Mutational analysis of a nanobody designed against a Cro/CI family regulator

The target is a Cro/CI family transcriptional regulator from Phenylobacterium sp., or possibly one domain of it. The site addressed by the nanobody (VHH) is mostly helical.

Target sequence: MQRSMLLSLPKETSVNIDTAIQAVGGKAALARKLGVTHQAVCLWSSQGYAPPQRAIQIAELSGVPGIALVSPTFRQMVHALMGD

Starting nanobody sequence: QVQLVESGGGSVQAGGSLRLSCAASGRTSSIALMAWFRQAPGKERENVAVIKWAGDRTYYAESVKGRFTISRDNAKNTVYLQMNSLKPEDTAVYYCAAFRTDSGSSIPANGFAYWGQGTQVTVSS

Predicted starting complex, target first:
């Protein structure tokens, strides 16, 4: 794989839901922009991913790719289906 | 830029069958995966089945293996979910989703998911 989007990021920073939260100005800011509760965003940060139906909105608001915002299990399944 | 329209939902008795359809339109050439998700009242939306747009690779959630079959008709840009041996636990709104790739990438780095509006499936005991 020659074109990993993750190779352009700082080595100590993984691209995930917390990256998106920081990009939009914090948990409260993201909650307001999405029309969800602060508690929902806290849950996403705690578990490390957002619900898949939210991925496009969060990606658009934050610039973080939608695939980086979904669960590791779902992401692994996507990679397996697309092949090596 | 991708529109998805689900159809085929309805009410059925336990043990019955339904076939859902999801027609894709718009810029469909970049679709990598099509999927069915479902959401029961008060529950998180969960993946049910996924199919690679080009090819025969599929994935099924454990709760539906052996009962549900995902398939596609490339000529119609349509994906189907054949649901057999339905149980009351299968009652949910079923959503079709499409995942696209970036131009020039062999792995979906920007796997944007487009969603349909959903179709209700109700299974009565």
């Amino acid at each position: 794989m020659q074109r990993s989007m993750l190779l352009s990021l700082p080595k100590e920073t993984s691209v995930n839901i917390d990256t998106a939260i920081q990009a939009v100005g914090g948990k409260a800011a993201l909650a307001r922009k999405l029309g969800v509760t602060h508690q929902a965003v806290c849950l996403w940060s705690s578990q490390g991913y957002a619900p898949p139906q939210r991925a496009i909105q969060i990606a658009e608001l934050s610039g973080v790719p939608g695939i980086a915002l979904v669960s590791p299990t779902f992401r692994q399944m996507v990679h397996a289906l697309m092949g090596d | 830029q991708v529109q998805l329209v689900e159809s085929g939902g309805g009410s059925v008795q336990a043990g019955g069958s339904l076939r859902l359809s999801c027609a894709a339109s718009g810029r469909t050439s970049s679709i990598a995966l099509m999927a069915w998700f479902r959401q029961a009242p008060g529950k998180e939306r969960e993946n049910v089945a996924v199919i690679k747009w080009a090819g025969d690779r599929t994935y099924y959630a454990e709760s539906v293996k052996g009962r549900f079959t995902i398939s596609r008709d490339n000529a119609k840009n349509t994906v189907y979910l054949q649901m057999n041996s339905l149980k009351p636990e299968d009652t949910a709104v079923y959503y079709c989703a499409a995942f696209r790739t970036d131009s020039g990438s062999s792995i979906p780095a920007n796997g944007f998911a487009y969603w349909g509006q959903g179709t209700q499936v109700t299974v009565s005991s």

Numbering is sequential along each chain and follows no antibody scheme. Target F74, M77, V78, L81 and M82 form a hydrophobic helical face, initially covered by nanobody A32 and L33 in CDR1, V50, R57 and Y59 in CDR2, F99 in CDR3 and framework N47. Nanobody framework residues F37, R45 and W115 meet a neighboring patch at target P52 and Q53. All structures and effects on binding are computational, judged from a model's assessment of the predicted interface and not from experiment. Every mutation is in the nanobody, and each mutant is made from and compared with the best design so far.

D102S removes a negative charge from a CDR3 position that has no stable contact with the target. The mutation is expected to reduce affinity and is dropped. The mutant cannot be placed reliably on the target, and the contacts do not explain why.

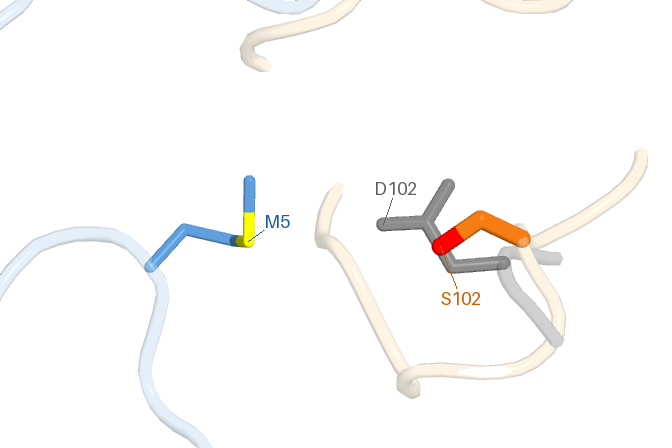
D102S overlaid on the earlier pose near target M5, with the old side chain gray, the new one orange and target residues blue, as in all close-ups. In every panel, a dashed line is a polar contact in that particular model; the text counts only contacts that most of the models share.

F112R replaces a CDR3 phenylalanine that rests against target I56. Affinity is expected to fall, so F112 stays. No dependable binding mode emerges. In this background, exchanging an aromatic ring for a charged group may sacrifice useful hydrophobic contact.

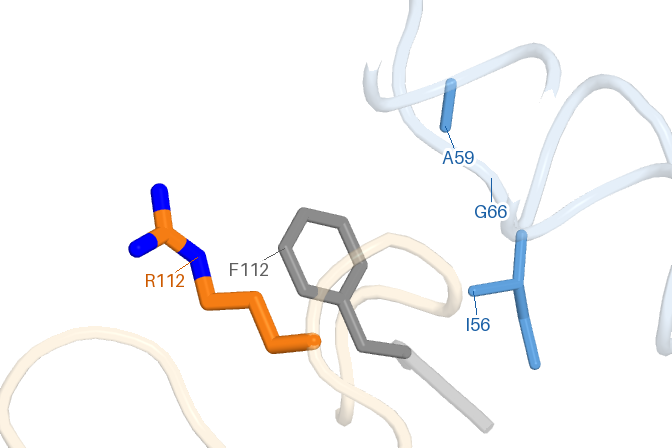
F112R with target I56, A59 and G66.

Y59S/I107S shortens the CDR2 tyrosine lying on target M77 and L81 and the CDR3 isoleucine touching target H79. The pair is expected to reduce affinity and is discarded. The modelled complex becomes uncertain. Small polar serines probably leave the helix poorly covered, although either mutation could be responsible.

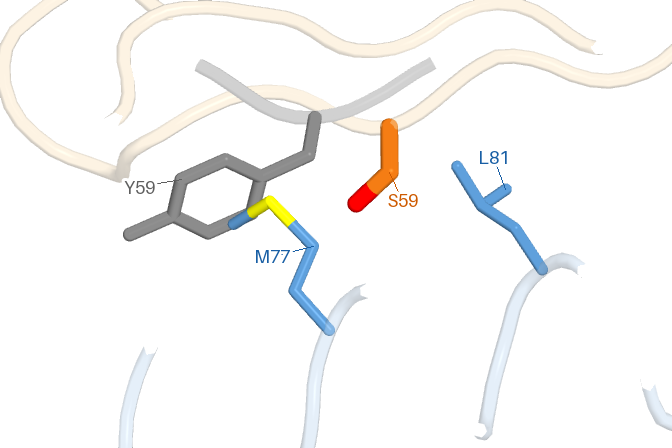
Y59S with target M77 and L81.

K52R/F99W changes a CDR2 lysine that grazes target L81 and M82, along with the phenylalanine contacting target F74. This mutant is expected to enhance affinity and becomes the best design so far. R52 remains peripheral, while W99 lies against target I67 and V78. The nanobody shifts, and its W115 loses contact with target P52. The larger ring may help by reaching other hydrophobic surface, but its effect cannot be separated from that of K52R.

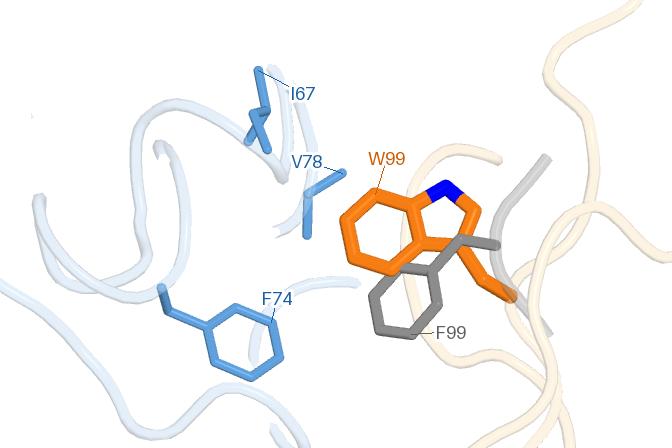
F99W with target I67, F74 and V78.

R52P/R57L/T58L alters CDR2, where R57 lies against target L81 and hydrogen bonds to its backbone. R52 only brushes target L81 and M82, and T58 brushes L81. Reduced affinity is expected, and the mutations are not kept. L57 retains the nonpolar contact but not the hydrogen bond, P52 and L58 remain marginal, and nanobody A32 loses its contact with target M82. The missing bond or a loop constrained by proline could account for the decline.

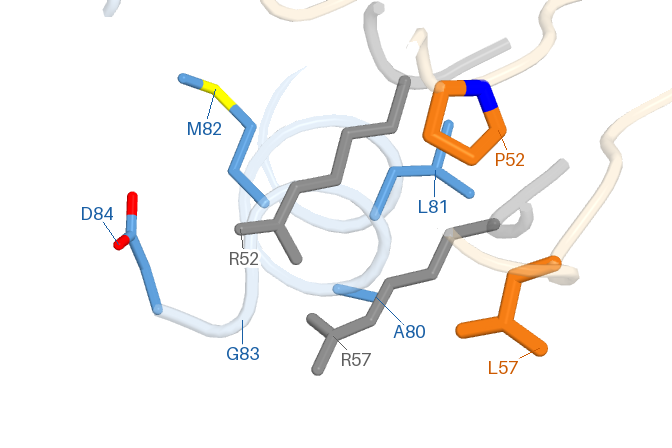
R57L and R52P with target residues A80 through D84.

R52M/R57H/P108L replaces the same arginines beside target L81, together with a CDR3 proline that skims target I56, A59 and E60. The combination is expected to reduce affinity sharply and is rejected. Its position on the target is unresolved. Histidine may be too short to reproduce the R57 backbone bond, and removing proline may loosen CDR3.

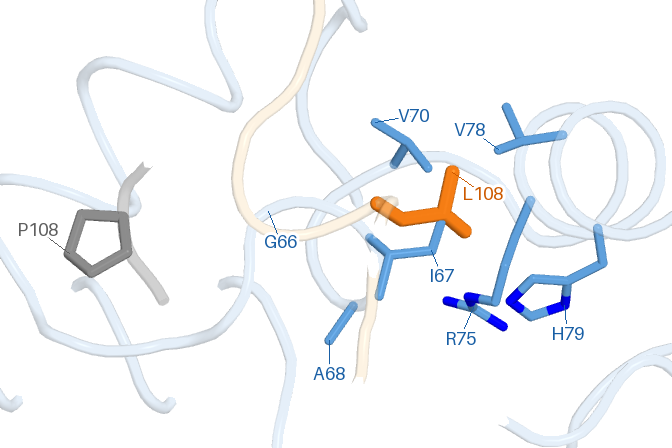
P108L overlaid on the earlier pose, with target residues including G66, I67, V78 and H79.

T101Y/I107F/N110L changes a loosely engaged part of CDR3. T101 and I107 have no persistent target contact in the best design so far, and N110 only grazes target I56, G66 and I67. The mutant is expected to enhance affinity, and all three mutations are carried forward. Y101 meets target M82, F107 meets target H79 and M82, and L110 makes only light contact. Nanobody W99 gains contact with target F74 and P108 with target M82, while A109 forms a backbone-to-backbone hydrogen bond with target G66. The rings plausibly cover the end of the helix and help seat the loop, though no mutation is tested alone.

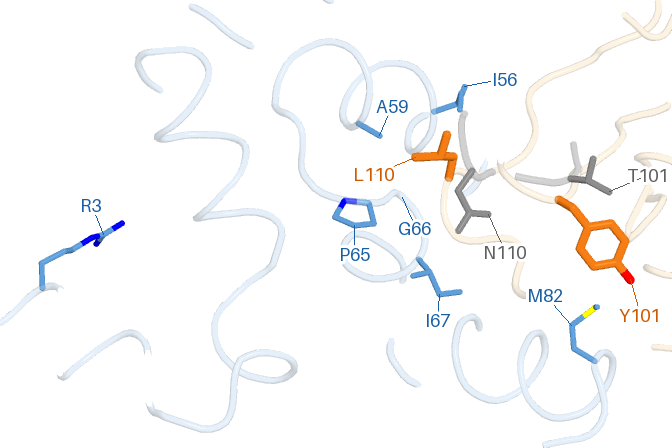
N110L and T101Y with target residues including I56, G66, I67 and M82.

G111N adds a side chain to a CDR3 glycine in slight contact with target I56. Enhanced affinity is expected, and N111 is retained. It lies against target P65 and hydrogen bonds to the backbone of target G66. Nanobody F107 gains target V78, L110 settles against target G66, and W99 trades target I67, F74 and V78 for I56. The amide probably helps anchor CDR3 to the exposed backbone of the target loop.

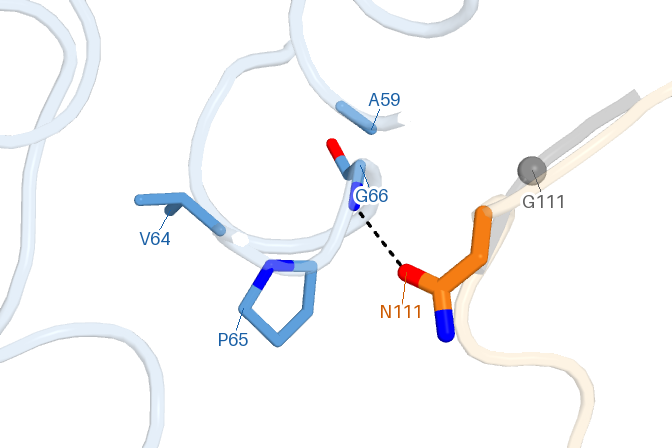
G111N with target A59, V64, P65 and G66, the earlier nanobody overlaid on the new pose.

A32F/Y59L/F107R spans all three CDRs. A32 lightly touches target M82, Y59 covers target M77 and L81, and F107 sits among target I67, V78, H79 and M82. A large reduction in affinity is expected, so the mutant is set aside. It has no reliable bound arrangement. Placing a charge in the largely nonpolar surroundings of position 107 is a likely cost, and the other mutations may add to it.

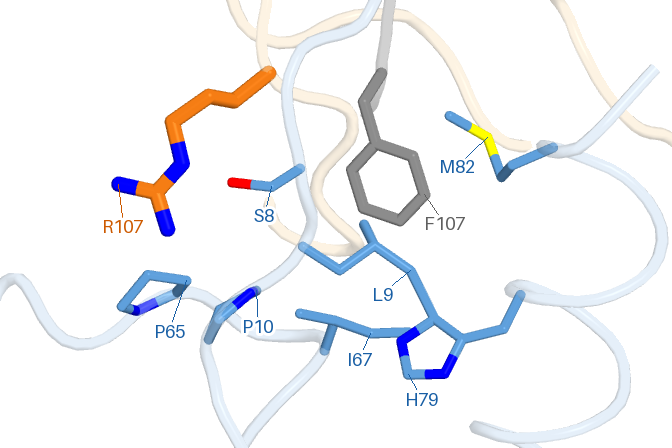
F107R with target residues including I67, H79 and M82.

Y59I/F107L substitutes aliphatic side chains for the tyrosine on target M77 and L81 and the phenylalanine on target I67, V78, H79 and M82. The pair is expected to reduce affinity greatly and is not adopted. I59 keeps the same partners, but L107 retains only target H79 and M82. Nanobody framework E44 gains contact with target P51. The rings probably fill these surfaces more completely, although their separate contributions are unknown.

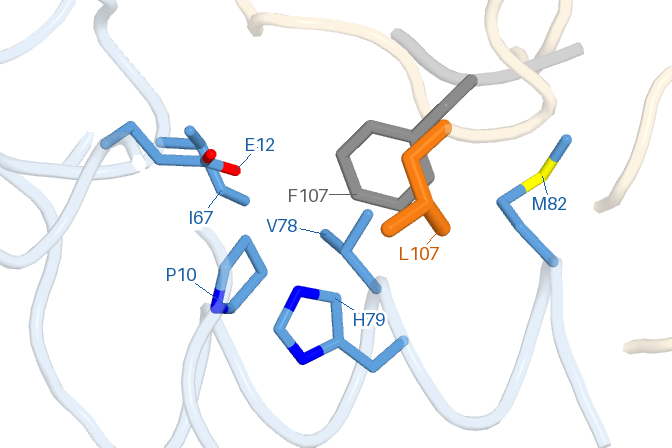
F107L with target residues including I67, V78, H79 and M82.

R52I/R57K replaces R52, now against target M82, and R57, which touches target L81 and hydrogen bonds to the backbone of A80 and L81. Affinity is expected to drop steeply, and both arginines stay. The prediction settles on no convincing complex. Lysine preserves charge but lacks the branched guanidinium group suited to bridging carbonyls at a helix end, which may matter here. R52I could also contribute.

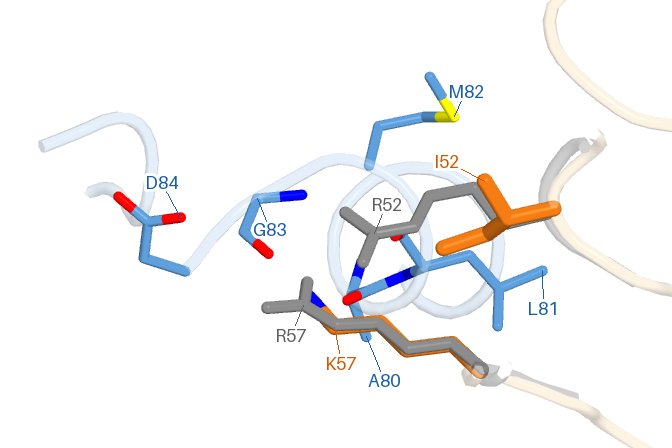
R57K and R52I overlaid on the earlier pose, with target residues A80 through D84.

L33V/Y59W shortens the CDR1 leucine contacting target V78, L81 and M82 and enlarges the ring on target M77 and L81. This mutant is expected to reduce affinity substantially and is dropped. Its contacts cannot be assigned with confidence. Valine may fall short of the helix, while tryptophan may be too bulky for the space that tyrosine occupies.

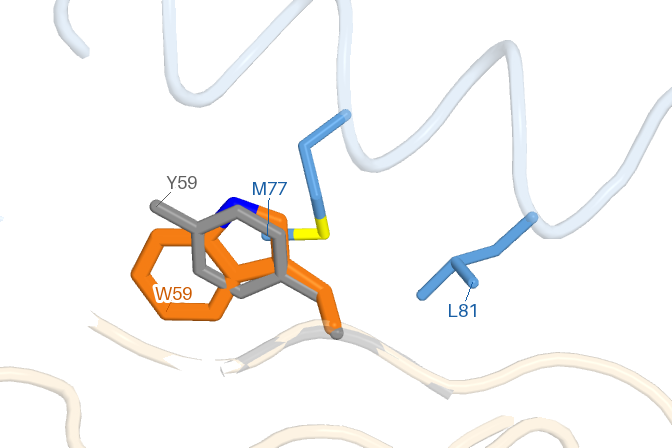
Y59W overlaid on the earlier pose, with target M77 and L81.

Y59N/A109G changes the tyrosine covering target M77 and L81 and the CDR3 alanine whose backbone bonds to that of target G66 and I67. Much lower affinity is expected, and neither mutation is kept. The binding mode is uncertain. Asparagine offers little hydrophobic surface, and glycine, though capable of the same backbone bonds, may make the loop too flexible to hold them.

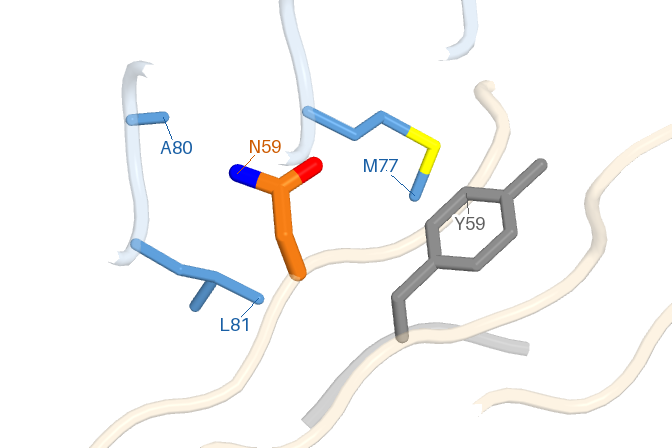
Y59N with target M77, A80 and L81.

W99L/F112R replaces two CDR3 aromatics, with W99 currently against target I56 and F112 against target E60. The pair is expected to enhance affinity greatly and gives the new best design so far. L99 only grazes target I56, and R112 grazes target I56 and E60. Elsewhere, nanobody A32, E44 and L110 gain contacts with target M82, P51 and V70, respectively, while N111 loses target P65. Removing bulky rings may let the rest of the interface settle. Arginine may also suit the nearby acidic E60, although no salt bridge between them is seen. Because F112R alone is unfavorable in the starting design, either its effect depends on context or W99L outweighs its cost.

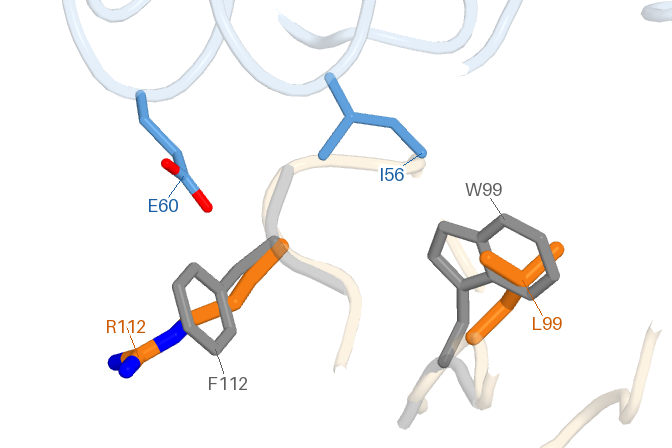
F112R and W99L with target I56 and E60.

R52N/L110Y changes an arginine that now hydrogen bonds to the backbone of target L81 and a leucine nestled among target G66, I67, V70 and F74. The mutant is expected to reduce affinity markedly and is discarded. No trustworthy placement is obtained. Asparagine may not reach the backbone, and tyrosine may overfill the space that accommodates leucine.

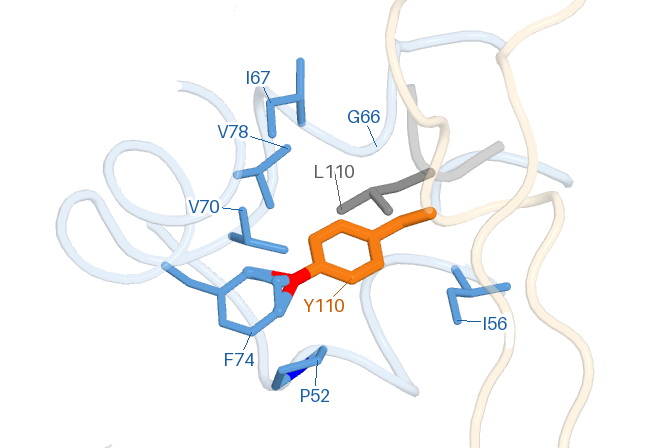
L110Y with target residues including G66, I67, V70 and F74.

L99Y restores an aromatic ring where leucine lightly touches target I56. The mutation is expected to reduce affinity, so L99 remains. Y99 makes fuller contact with I56, showing that closer contact need not improve the prediction. With CDR3 remodelled, a large ring may hinder the seating of its neighbors, even though tryptophan is accepted in an earlier background.

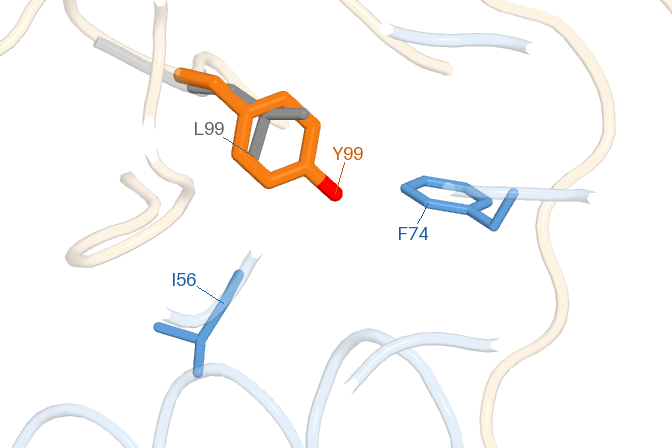
L99Y with target I56 and F74.

R57V/Y59F/L99M replaces the arginine bonded to the backbone of target A80 and L81, the tyrosine on target M77 and L81, and the leucine near target I56. A severe loss of affinity is expected, and the mutant is rejected. The complex is poorly defined. Valine cannot supply arginine's side-chain hydrogen bonds, a plausible cause, but the lost tyrosine hydroxyl or the methionine may also matter.

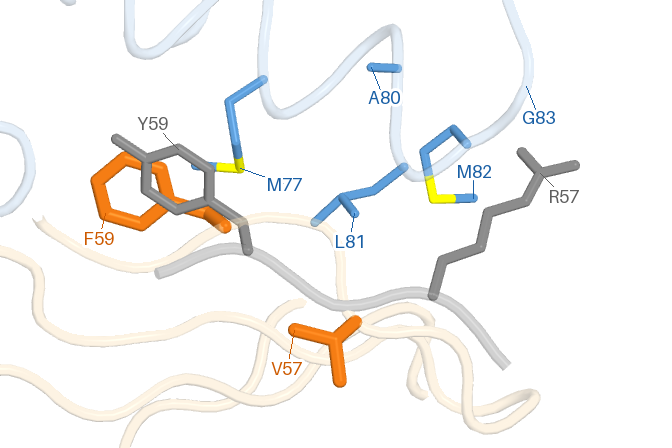
Y59F and R57V overlaid on the earlier pose, with target residues including M77, A80 and L81.

The best design overall is K52R/F99L/T101Y/I107F/N110L/G111N/F112R relative to the start. Its interface is confidently predicted, and its expected affinity is much higher than that of the starting nanobody.

Final sequence: QVQLVESGGGSVQAGGSLRLSCAASGRTSSIALMAWFRQAPGKERENVAVIRWAGDRTYYAESVKGRFTISRDNAKNTVYLQMNSLKPEDTAVYYCAALRYDSGSSFPALNRAYWGQGTQVTVSS

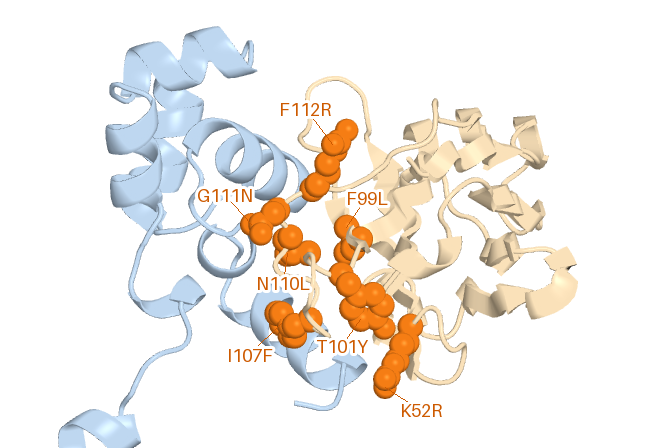
The final complex, with the target pale blue, the nanobody pale orange and side chains that differ from the start as orange spheres.

The predictions favor a binder that covers the target's hydrophobic helix and hydrogen bonds to the exposed backbone beside it. On the nanobody, A32, L33, V50 and Y59 supply nonpolar cover for target M77, V78, L81 and M82. Aromatic Y101 and F107 enclose target M82, with F107 extending to target I67, V78 and H79, and aliphatic L110 fits against target I67, V70 and F74. The long donors R52 and R57 engage the end of the helix, while the A109 backbone and N111 hold the target loop around G66. Framework F37, R45 and W115 cover target P52 and Q53, and framework E44 forms a salt bridge with target R54.

In this setting, the predictions prefer leucine to tyrosine at nanobody position 99, and they accept R112 alongside L99 in the remodelled CDR3 but not alone in the starting design. They disfavor replacing R52, R57 or Y59, putting a small, aliphatic or charged residue at 107, and enlarging L110, although these cautions rest on combined mutations. The unfavorable prediction for D102S also warns against assuming that a loop residue without target contacts is free to change.